# Fitting an antibody to a restriction endonuclease

A phenylalanine sits in a loop of this target, its greasy ring only a few residues from a lysine, an aspartate and a glutamate. Nearby helices and strands complete the site. The protein is a restriction endonuclease from Bacillota, possibly just one domain of it. Every structure and outcome here is computed, not measured.

Target: MQEEADAEFNHNDFIQQAKSMVEDAIGHLDPWEMQDLVAGILRAMGYQVRVSPKGPDGGVDILAHKDAFGFEKPVVKVQVKHRKDTSSAPEIQQLLGASPMGGSCIFVATGGFKSTAVKVAQQNDVKLIDLPGLADLLTDWYESLPNETKALIPMKKVYVPFK

Starting antibody Fv: VH: EVQLVESGGGLVQPGGSLRLSCATSGYTLKQPFIHWVRQAPGKGLEWVASIDRVLEIKNYNQRFKGRFTISLDKSKRTAYLQMNSLRAEDTAVYYCASEEDRLLAYWGQGTLVTVSS VL: DIQMTQSPSSLSASVGDRVTITCRASQSLSYSGKNYLHWYQQKPGKAPKVLISYGSNLQSGVPSRFSGSGSGTDFTLTISSLQPEDFATYYCQHSVPLPWTFGQGTKVEIK

In silico complex, binder last:
Amino acid sequence: MQEEADAEFNHNDFIQQAKSMVEDAIGHLDPWEMQDLVAGILRAMGYQVRVSPKGPDGGVDILAHKDAFGFEKPVVKVQVKHRKDTSSAPEIQQLLGASPMGGSCIFVATGGFKSTAVKVAQQNDVKLIDLPGLADLLTDWYESLPNETKALIPMKKVYVPFK
Amino acid sequence: EVQLVESGGGLVQPGGSLRLSCATSGYTLKQPFIHWVRQAPGKGLEWVASIDRVLEIKNYNQRFKGRFTISLDKSKRTAYLQMNSLRAEDTAVYYCASEEDRLLAYWGQGTLVTVSS
Amino acid sequence: DIQMTQSPSSLSASVGDRVTITCRASQSLSYSGKNYLHWYQQKPGKAPKVLISYGSNLQSGVPSRFSGSGSGTDFTLTISSLQPEDFATYYCQHSVPLPWTFGQGTKVEIK
């Protein structure tokens, strides 16, 4: 077992602890806040984004467009599942078939994905994002987030001495 | 700074296939998209496809109707354009370009694809 | 798809002349206070190079004799005093809805 002093000098442990804290903060969001977080990250990446008023188990939670107009083409359909259970292949198929037809798909599941869901997603070019992946996106894009998105998970970068 | 190098062009018969590569370096989060643009000899420029290098969202010009596929190998920092069922009219120089805020700011030197019977 | 029409298709002018190239889009390229219209220069055997972004922004390293103007559907590239190295083909391009399209090009010959 590593001593506490060794843990303080190991930058990988510190980075992993910081990432775990971000994942925990994401985990405390309610489903509405989770959708807003994902939408804000997509906006920071330069997409035009609309959050659907449909319920949590509806077809598509977020529509994103690279088009500056934010209209029908080309569309990115996004589903967000904020729960402990893994997401399944039928859930991926439901997103693929949801209105509007066609377009690209992103499925965000904080509980992760069954292996059959991963296979279906690979075969259909669906981007899968689990909790660690969402935490990475949040930290990578944090400085570009809208202020209201930053307010969901307030964070700041800090410098730590290197040794 | 962003640099792009295309490769994989050459002579191919109609109905054949070819995979182009676009090796990239020097990019930041400000350049999330890679594009393919082509130019037939003596002609203008035509947009082909794009890929988001973070989310891997792909977009295609419908003119190519499933014959061309864009992909990404993040570990090699390389984008690909798989071209199938090639036709004489696909003869062109193929450029890859890196986008910044909807501007095709950085271009490679291009690779020539010749489709000839 | 947005149609981009350049005029003229080619021109010949003397060193020192003022050259004007126009670009007309089939629909507005203005959104959120920006014009998503860009001008490129392409010399034989080379990749296109950005000259003007967003209608009027001169790119770093581009000579000040190049300028862009216009909004909405109508845009203009101007070379105030043509130089021998300006022999090239010039393209306008929009970056609004996909597919992004280019004008057919304007070939500028020095003579």

HC and LC mark the binder's heavy and light variable domains, and numbering runs sequentially along each chain.

## Round 1: HC L29I and V54I

In CDR-H1, HC Leu29 rests against target Asp140 and Trp141. In CDR-H2, HC Val54 grazes target Met45, Lys127 and Leu137. Do two isoleucines weaken or strengthen the predicted association?

Result: Neither, so the starting design stays. HC Ile29 keeps only target Trp141, while HC Ile54 meets Met45 and Trp141. The gains and losses may simply cancel.

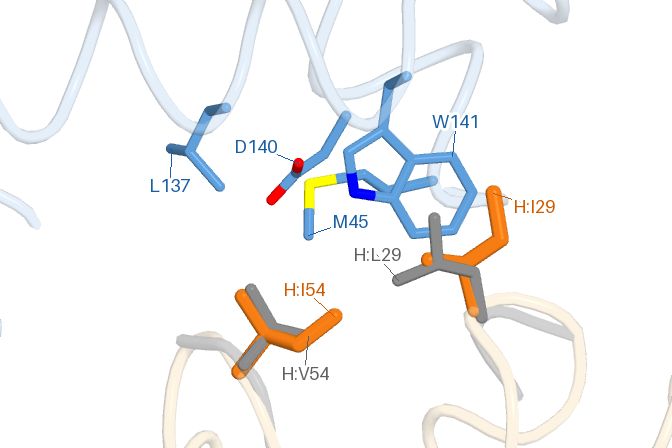
HC L29I and V54I near target Met45, Asp140 and Trp141, with old side chains gray, new ones orange and target residues blue. In every panel, a dashed line is a polar contact in that particular model; the text follows the consensus of the predictions, so the two can differ.

## Round 2: HC L55P and N59Y

Within CDR-H2, HC Leu55 lies against target Met45 and Tyr47, and HC Asn59 against target Pro74. Is this variant predicted to bind worse?

Result: Yes, far worse. No reliable binding arrangement emerges. Proline could distort the loop or tyrosine could crowd it, but the pair hides which matters.

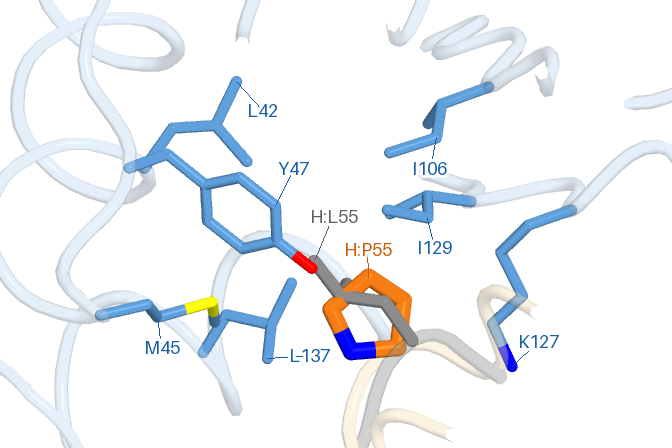
HC L55P overlaid on the earlier design's pose, near target Met45, Tyr47 and Ile106.

## Round 3: HC L55I

Here HC Leu55, the neighbor of target Met45 and Tyr47, changes alone. What would you expect its isomer to do to binding?

Result: Probably weaken it. HC Ile55 keeps target Met45 but trades Tyr47 for Lys127, which loses its salt bridge to HC Glu56. Branching nearer the backbone seems to fit this hydrophobic patch less well.

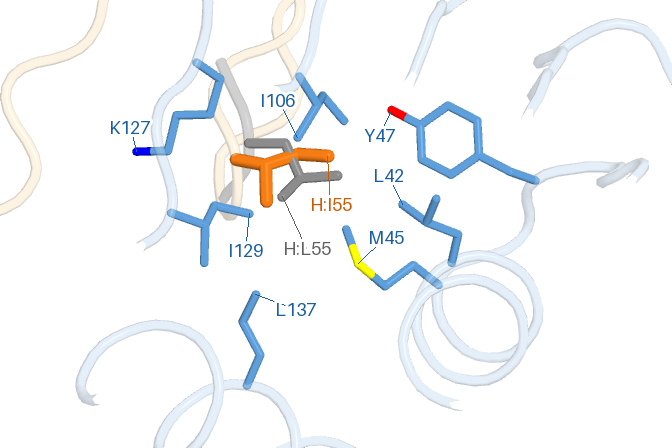
HC L55I among target Met45, Tyr47 and Lys127.

## Round 4: HC K58R

HC Lys58 in CDR-H2 forms a salt bridge with target Asp125. Does arginine improve predicted affinity?

Result: No, it drops. HC Arg58 keeps that bridge, but the one between HC Glu56 and target Lys127 disappears. The bulkier charged group may disturb its neighbors.

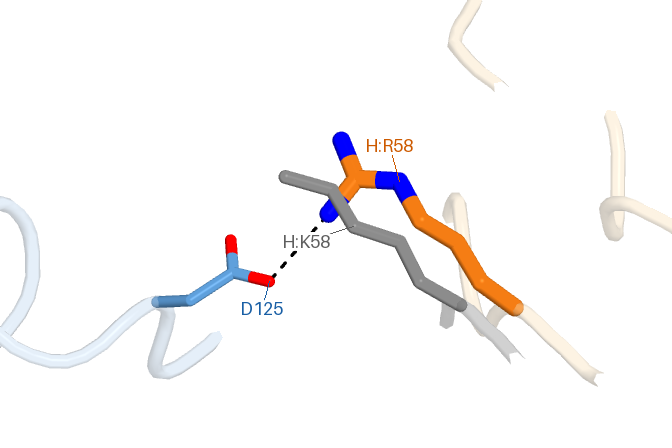
HC K58R beside target Asp125.

## Round 5: HC I57V and LC V96A

HC Ile57 in CDR-H2 touches Val76, Ser104 and Ile106 on the target's strands. LC Val96 in CDR-L3 touches target Phe69, the loop phenylalanine. Does trimming both weaken or strengthen the modelled association?

Result: It strengthens it greatly, and both replacements join the best design so far. HC Val57 retains target Val76, and LC Ala96 retains Phe69. Elsewhere, HC Arg102 hydrogen-bonds to the backbone of target Gly46, LC Tyr36 reaches Phe69, and LC Pro97 reaches Asp67. Smaller side chains may let the surfaces settle together, though neither replacement can take sole credit.

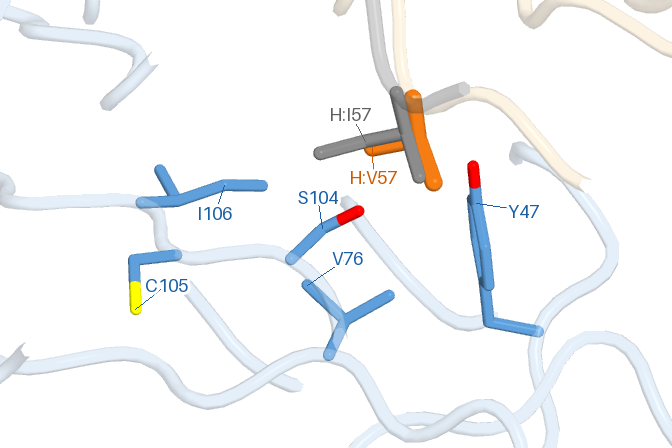
HC I57V near target Val76, Ser104 and Ile106.

## Round 6: HC L55T

HC Leu55 now contacts target Met45, Tyr47 and Ile106. Is threonine predicted to bind worse?

Result: Yes, much worse, with no dependable placement on the target. Threonine branches early like isoleucine, but is also shorter and polar, so it probably covers this greasy patch poorly.

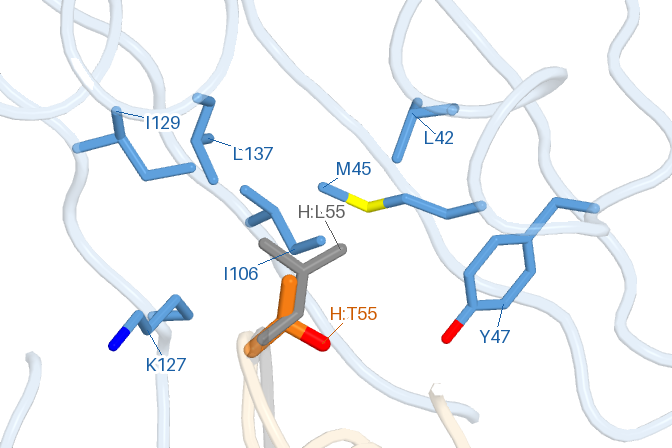
HC L55T overlaid on the earlier design's pose, near target Met45, Tyr47 and Ile106.

## Round 7: LC Y36R

LC Tyr36 in CDR-L1 leans on target Ala68 and Phe69. What should arginine do to binding?

Result: Probably weaken it sharply. LC Arg36 only brushes target Ala68, while HC Arg102 loses Ala68 and LC Pro97 loses Asp67. A flexible, charged chain seems a poor substitute for a ring against these nonpolar residues.

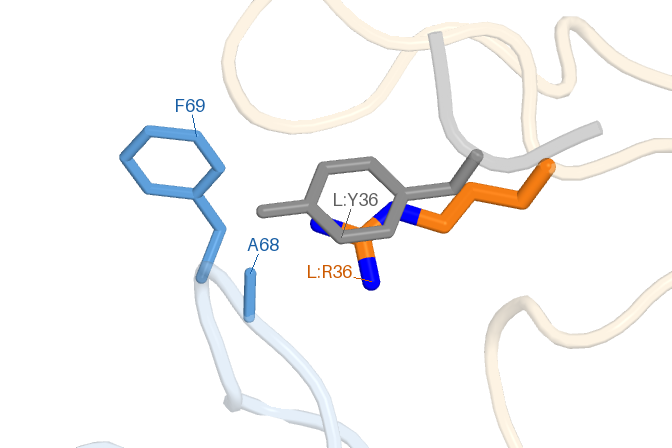
LC Y36R beside target Ala68 and Phe69.

## Round 8: HC R102P and LC L29M

HC Arg102 in CDR-H3 hydrogen-bonds to the backbone of target Gly46 and Lys66 and touches Ala68, despite lying near Lys66's positive charge. LC Leu29 in CDR-L1 skims target Phe69. Does the pair improve predicted affinity?

Result: No, it falls. HC Pro102 makes no lasting contact, and LC Met29 remains peripheral. Proline cannot donate hydrogen bonds, a plausible cause, although the two replacements are not separated.

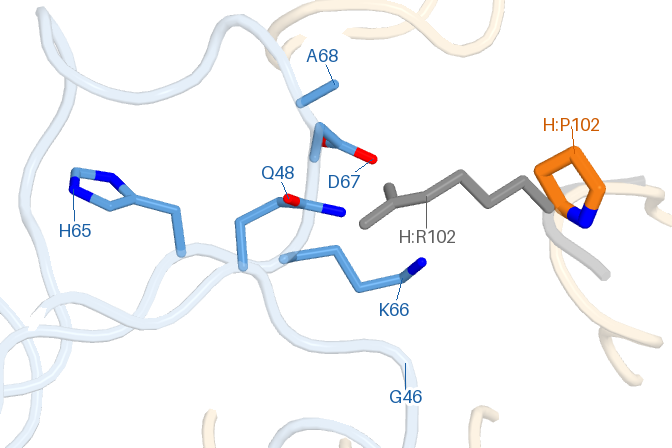
HC R102P near target Gly46, Lys66 and Ala68.

## Round 9: HC E99D and LC S95D

HC Glu99 in CDR-H3 forms a salt bridge with target Lys66, and LC Ser95 in CDR-L3 grazes target Ala68. Do two aspartates weaken or strengthen the computed association?

Result: They weaken it greatly. HC Asp99 loses the bridge, apparently too short to reach. LC Asp95 sits at the fringe of target Asp67 and Ala68, where it may meet charge repulsion. Either or both could be responsible.

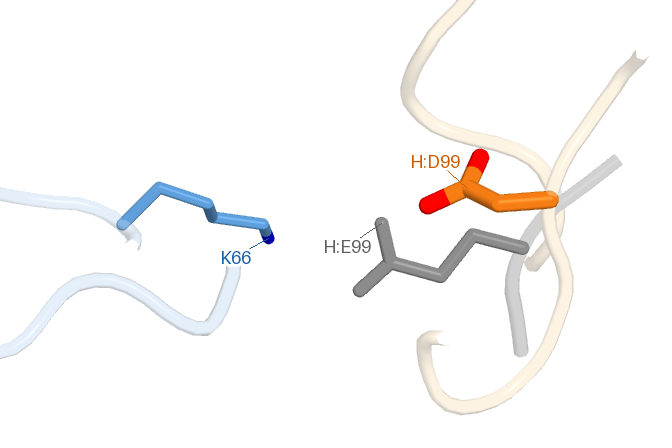
HC E99D beside target Lys66.

## Round 10: LC Y36S

This time LC Tyr36, which touches target Ala68 and Phe69, becomes small and polar. Is the variant expected to bind worse?

Result: Yes, worse. LC Ser36 scarcely reaches target Ala68, and the bridge from HC Glu56 to target Lys127 is lost. Like arginine, serine gives up Phe69, suggesting that the tyrosine's broad ring matters.

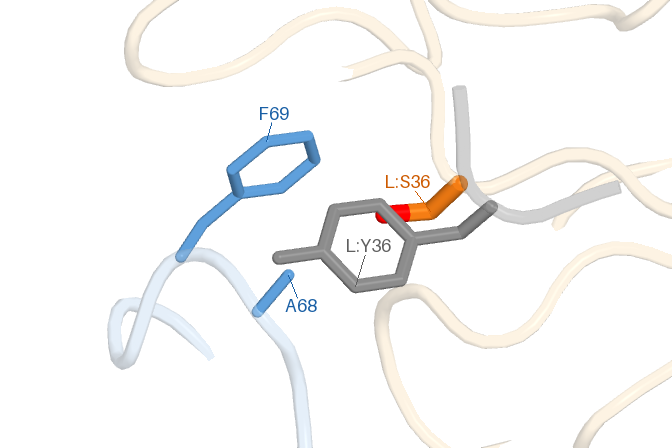
LC Y36S beside target Ala68 and Phe69.

## Round 11: LC A96L

LC Ala96 sits against target Phe69. What would you expect leucine to do to binding?

Result: Probably weaken it. LC Leu96 still touches target Phe69, but LC Tyr36 no longer does, and HC Arg102 loses Gly46 and Ala68. Despite new contacts elsewhere, the bulk seems to displace useful neighbors, consistent with alanine's appearance in round 5.

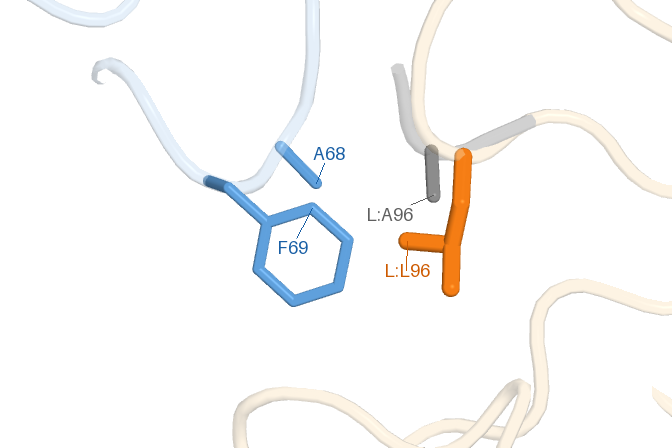
LC A96L beside target Ala68 and Phe69.

## Round 12: HC V54I and L55E

HC Val54 lightly touches target Met45, Lys127, Leu137 and Trp141, while HC Leu55 contacts Met45, Tyr47 and Ile106. Does this pair improve predicted affinity?

Result: No, it drops steeply, and no trustworthy complex forms in the model. V54I was tolerated in round 1's pair, so suspicion falls on glutamate, whose charge would be costly to bury here.

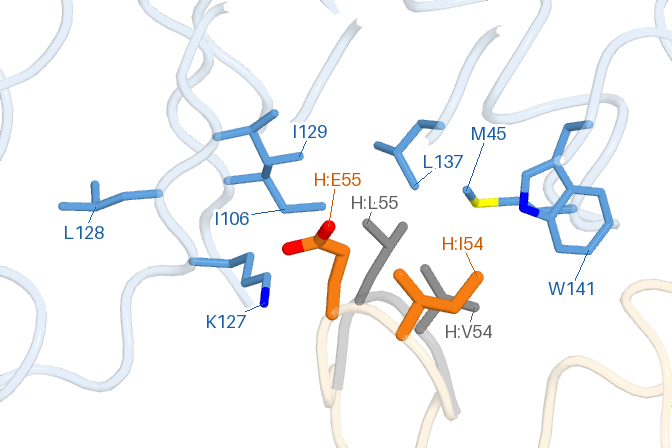
HC V54I and L55E overlaid on the earlier design's pose, near target Met45, Ile106 and Trp141.

## Round 13: LC P97K

LC Pro97 in CDR-L3 touches target Asp67 and Phe69. Does lysine weaken or strengthen the predicted association?

Result: It strengthens it and joins the best design so far. LC Lys97 gives up target Phe69, keeps Asp67 and forms a salt bridge with Glu72. LC Ala96 also gains a backbone-to-backbone hydrogen bond with target Ala68. Positive charge suits this acidic stretch, and removing proline may free the loop to adjust.

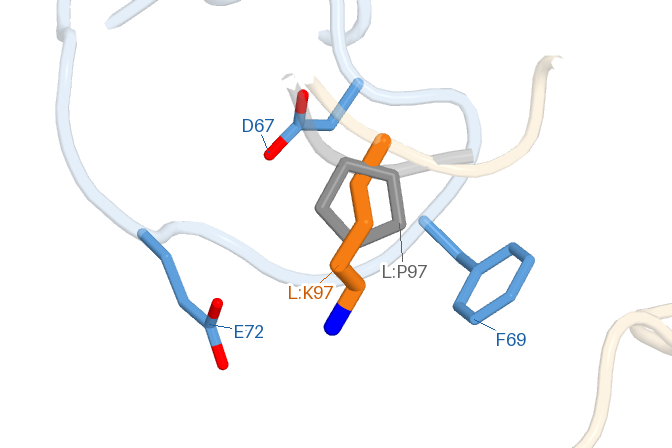
LC P97K among target Asp67, Phe69 and Glu72.

## Round 14: HC D52N

HC Asp52 in CDR-H2 hydrogen-bonds to target Tyr47. Is asparagine predicted to bind worse?

Result: No, better, and it is carried forward. HC Asn52 keeps the bond. HC Pro32 gains target Trp141, HC Val57 gains Ile106, and HC Arg102 bonds to Asp67's backbone, while HC Leu55 loses Tyr47 and LC Trp100 loses Lys66. A neutral amide may be easier to bury than a carboxylate.

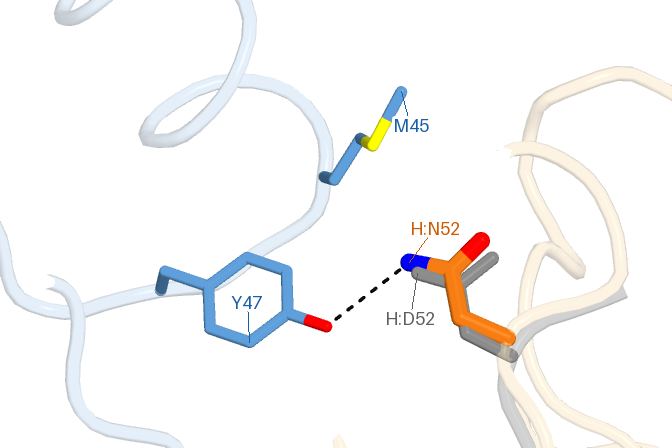
HC D52N near target Met45 and Tyr47.

## Round 15: HC N59K and LC S30Q

HC Asn59 now only grazes target Pro74, and LC Ser30 in CDR-L1 skims target Phe69. What should these longer side chains do to binding?

Result: Probably weaken it. HC Lys59 reaches target Val75, and LC Gln30 finds no consistent partner. HC Lys58 loses its bridge to target Asp125, HC Val57 loses Ile106, and HC Arg102 loses its bond to Asp67. Adjacent lysines may unsettle CDR-H2, but neither replacement is isolated.

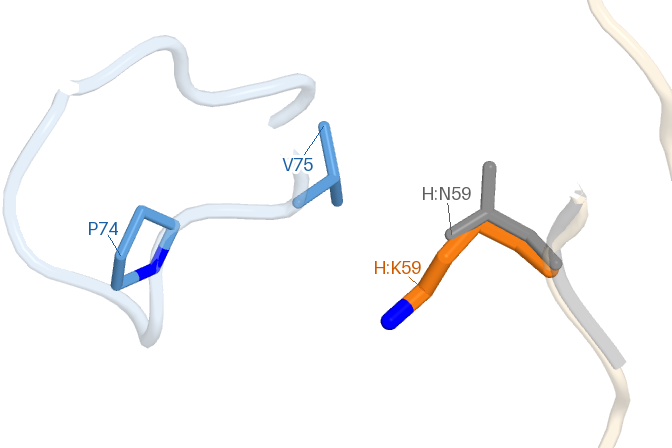
HC N59K near target Pro74 and Val75.

## What this target wants

The best design overall comes from round 14 and carries HC D52N and I57V with LC V96A and P97K. It is predicted to bind far better than the start, through a confidently modelled interface.

Final sequence: VH: EVQLVESGGGLVQPGGSLRLSCATSGYTLKQPFIHWVRQAPGKGLEWVASINRVLEVKNYNQRFKGRFTISLDKSKRTAYLQMNSLRAEDTAVYYCASEEDRLLAYWGQGTLVTVSS VL: DIQMTQSPSSLSASVGDRVTITCRASQSLSYSGKNYLHWYQQKPGKAPKVLISYGSNLQSGVPSRFSGSGSGTDFTLTISSLQPEDFATYYCQHSAKLPWTFGQGTKVEIK

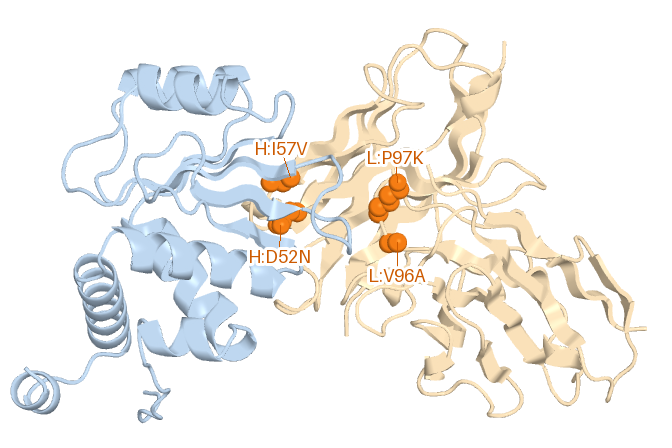
The final complex, with the target pale blue, the binder pale orange and side chains that differ from the start as orange spheres.

In CDR-H2, the predictions favor leucine at HC 55 against target Met45 and Ile106, and a neutral hydrogen-bonding partner for target Tyr47 at HC 52. Around target Ala68 and Phe69, they favor tyrosine's ring at LC 36 and a small residue at LC 96, which arrived together with the compact HC Val57.

The favored design pairs its charges: HC Glu56 with target Lys127, HC Lys58 with Asp125, HC Glu99 with Lys66, and LC Lys97 with Glu72. HC Arg102 grips the target's loop backbone.

The predictions argue against early branching or polarity at HC 55, arginine at HC 58, losing the ring at LC 36 and bulk at LC 96. On the less certain evidence of paired replacements, they also discourage shortening HC Glu99 or putting proline at HC 102.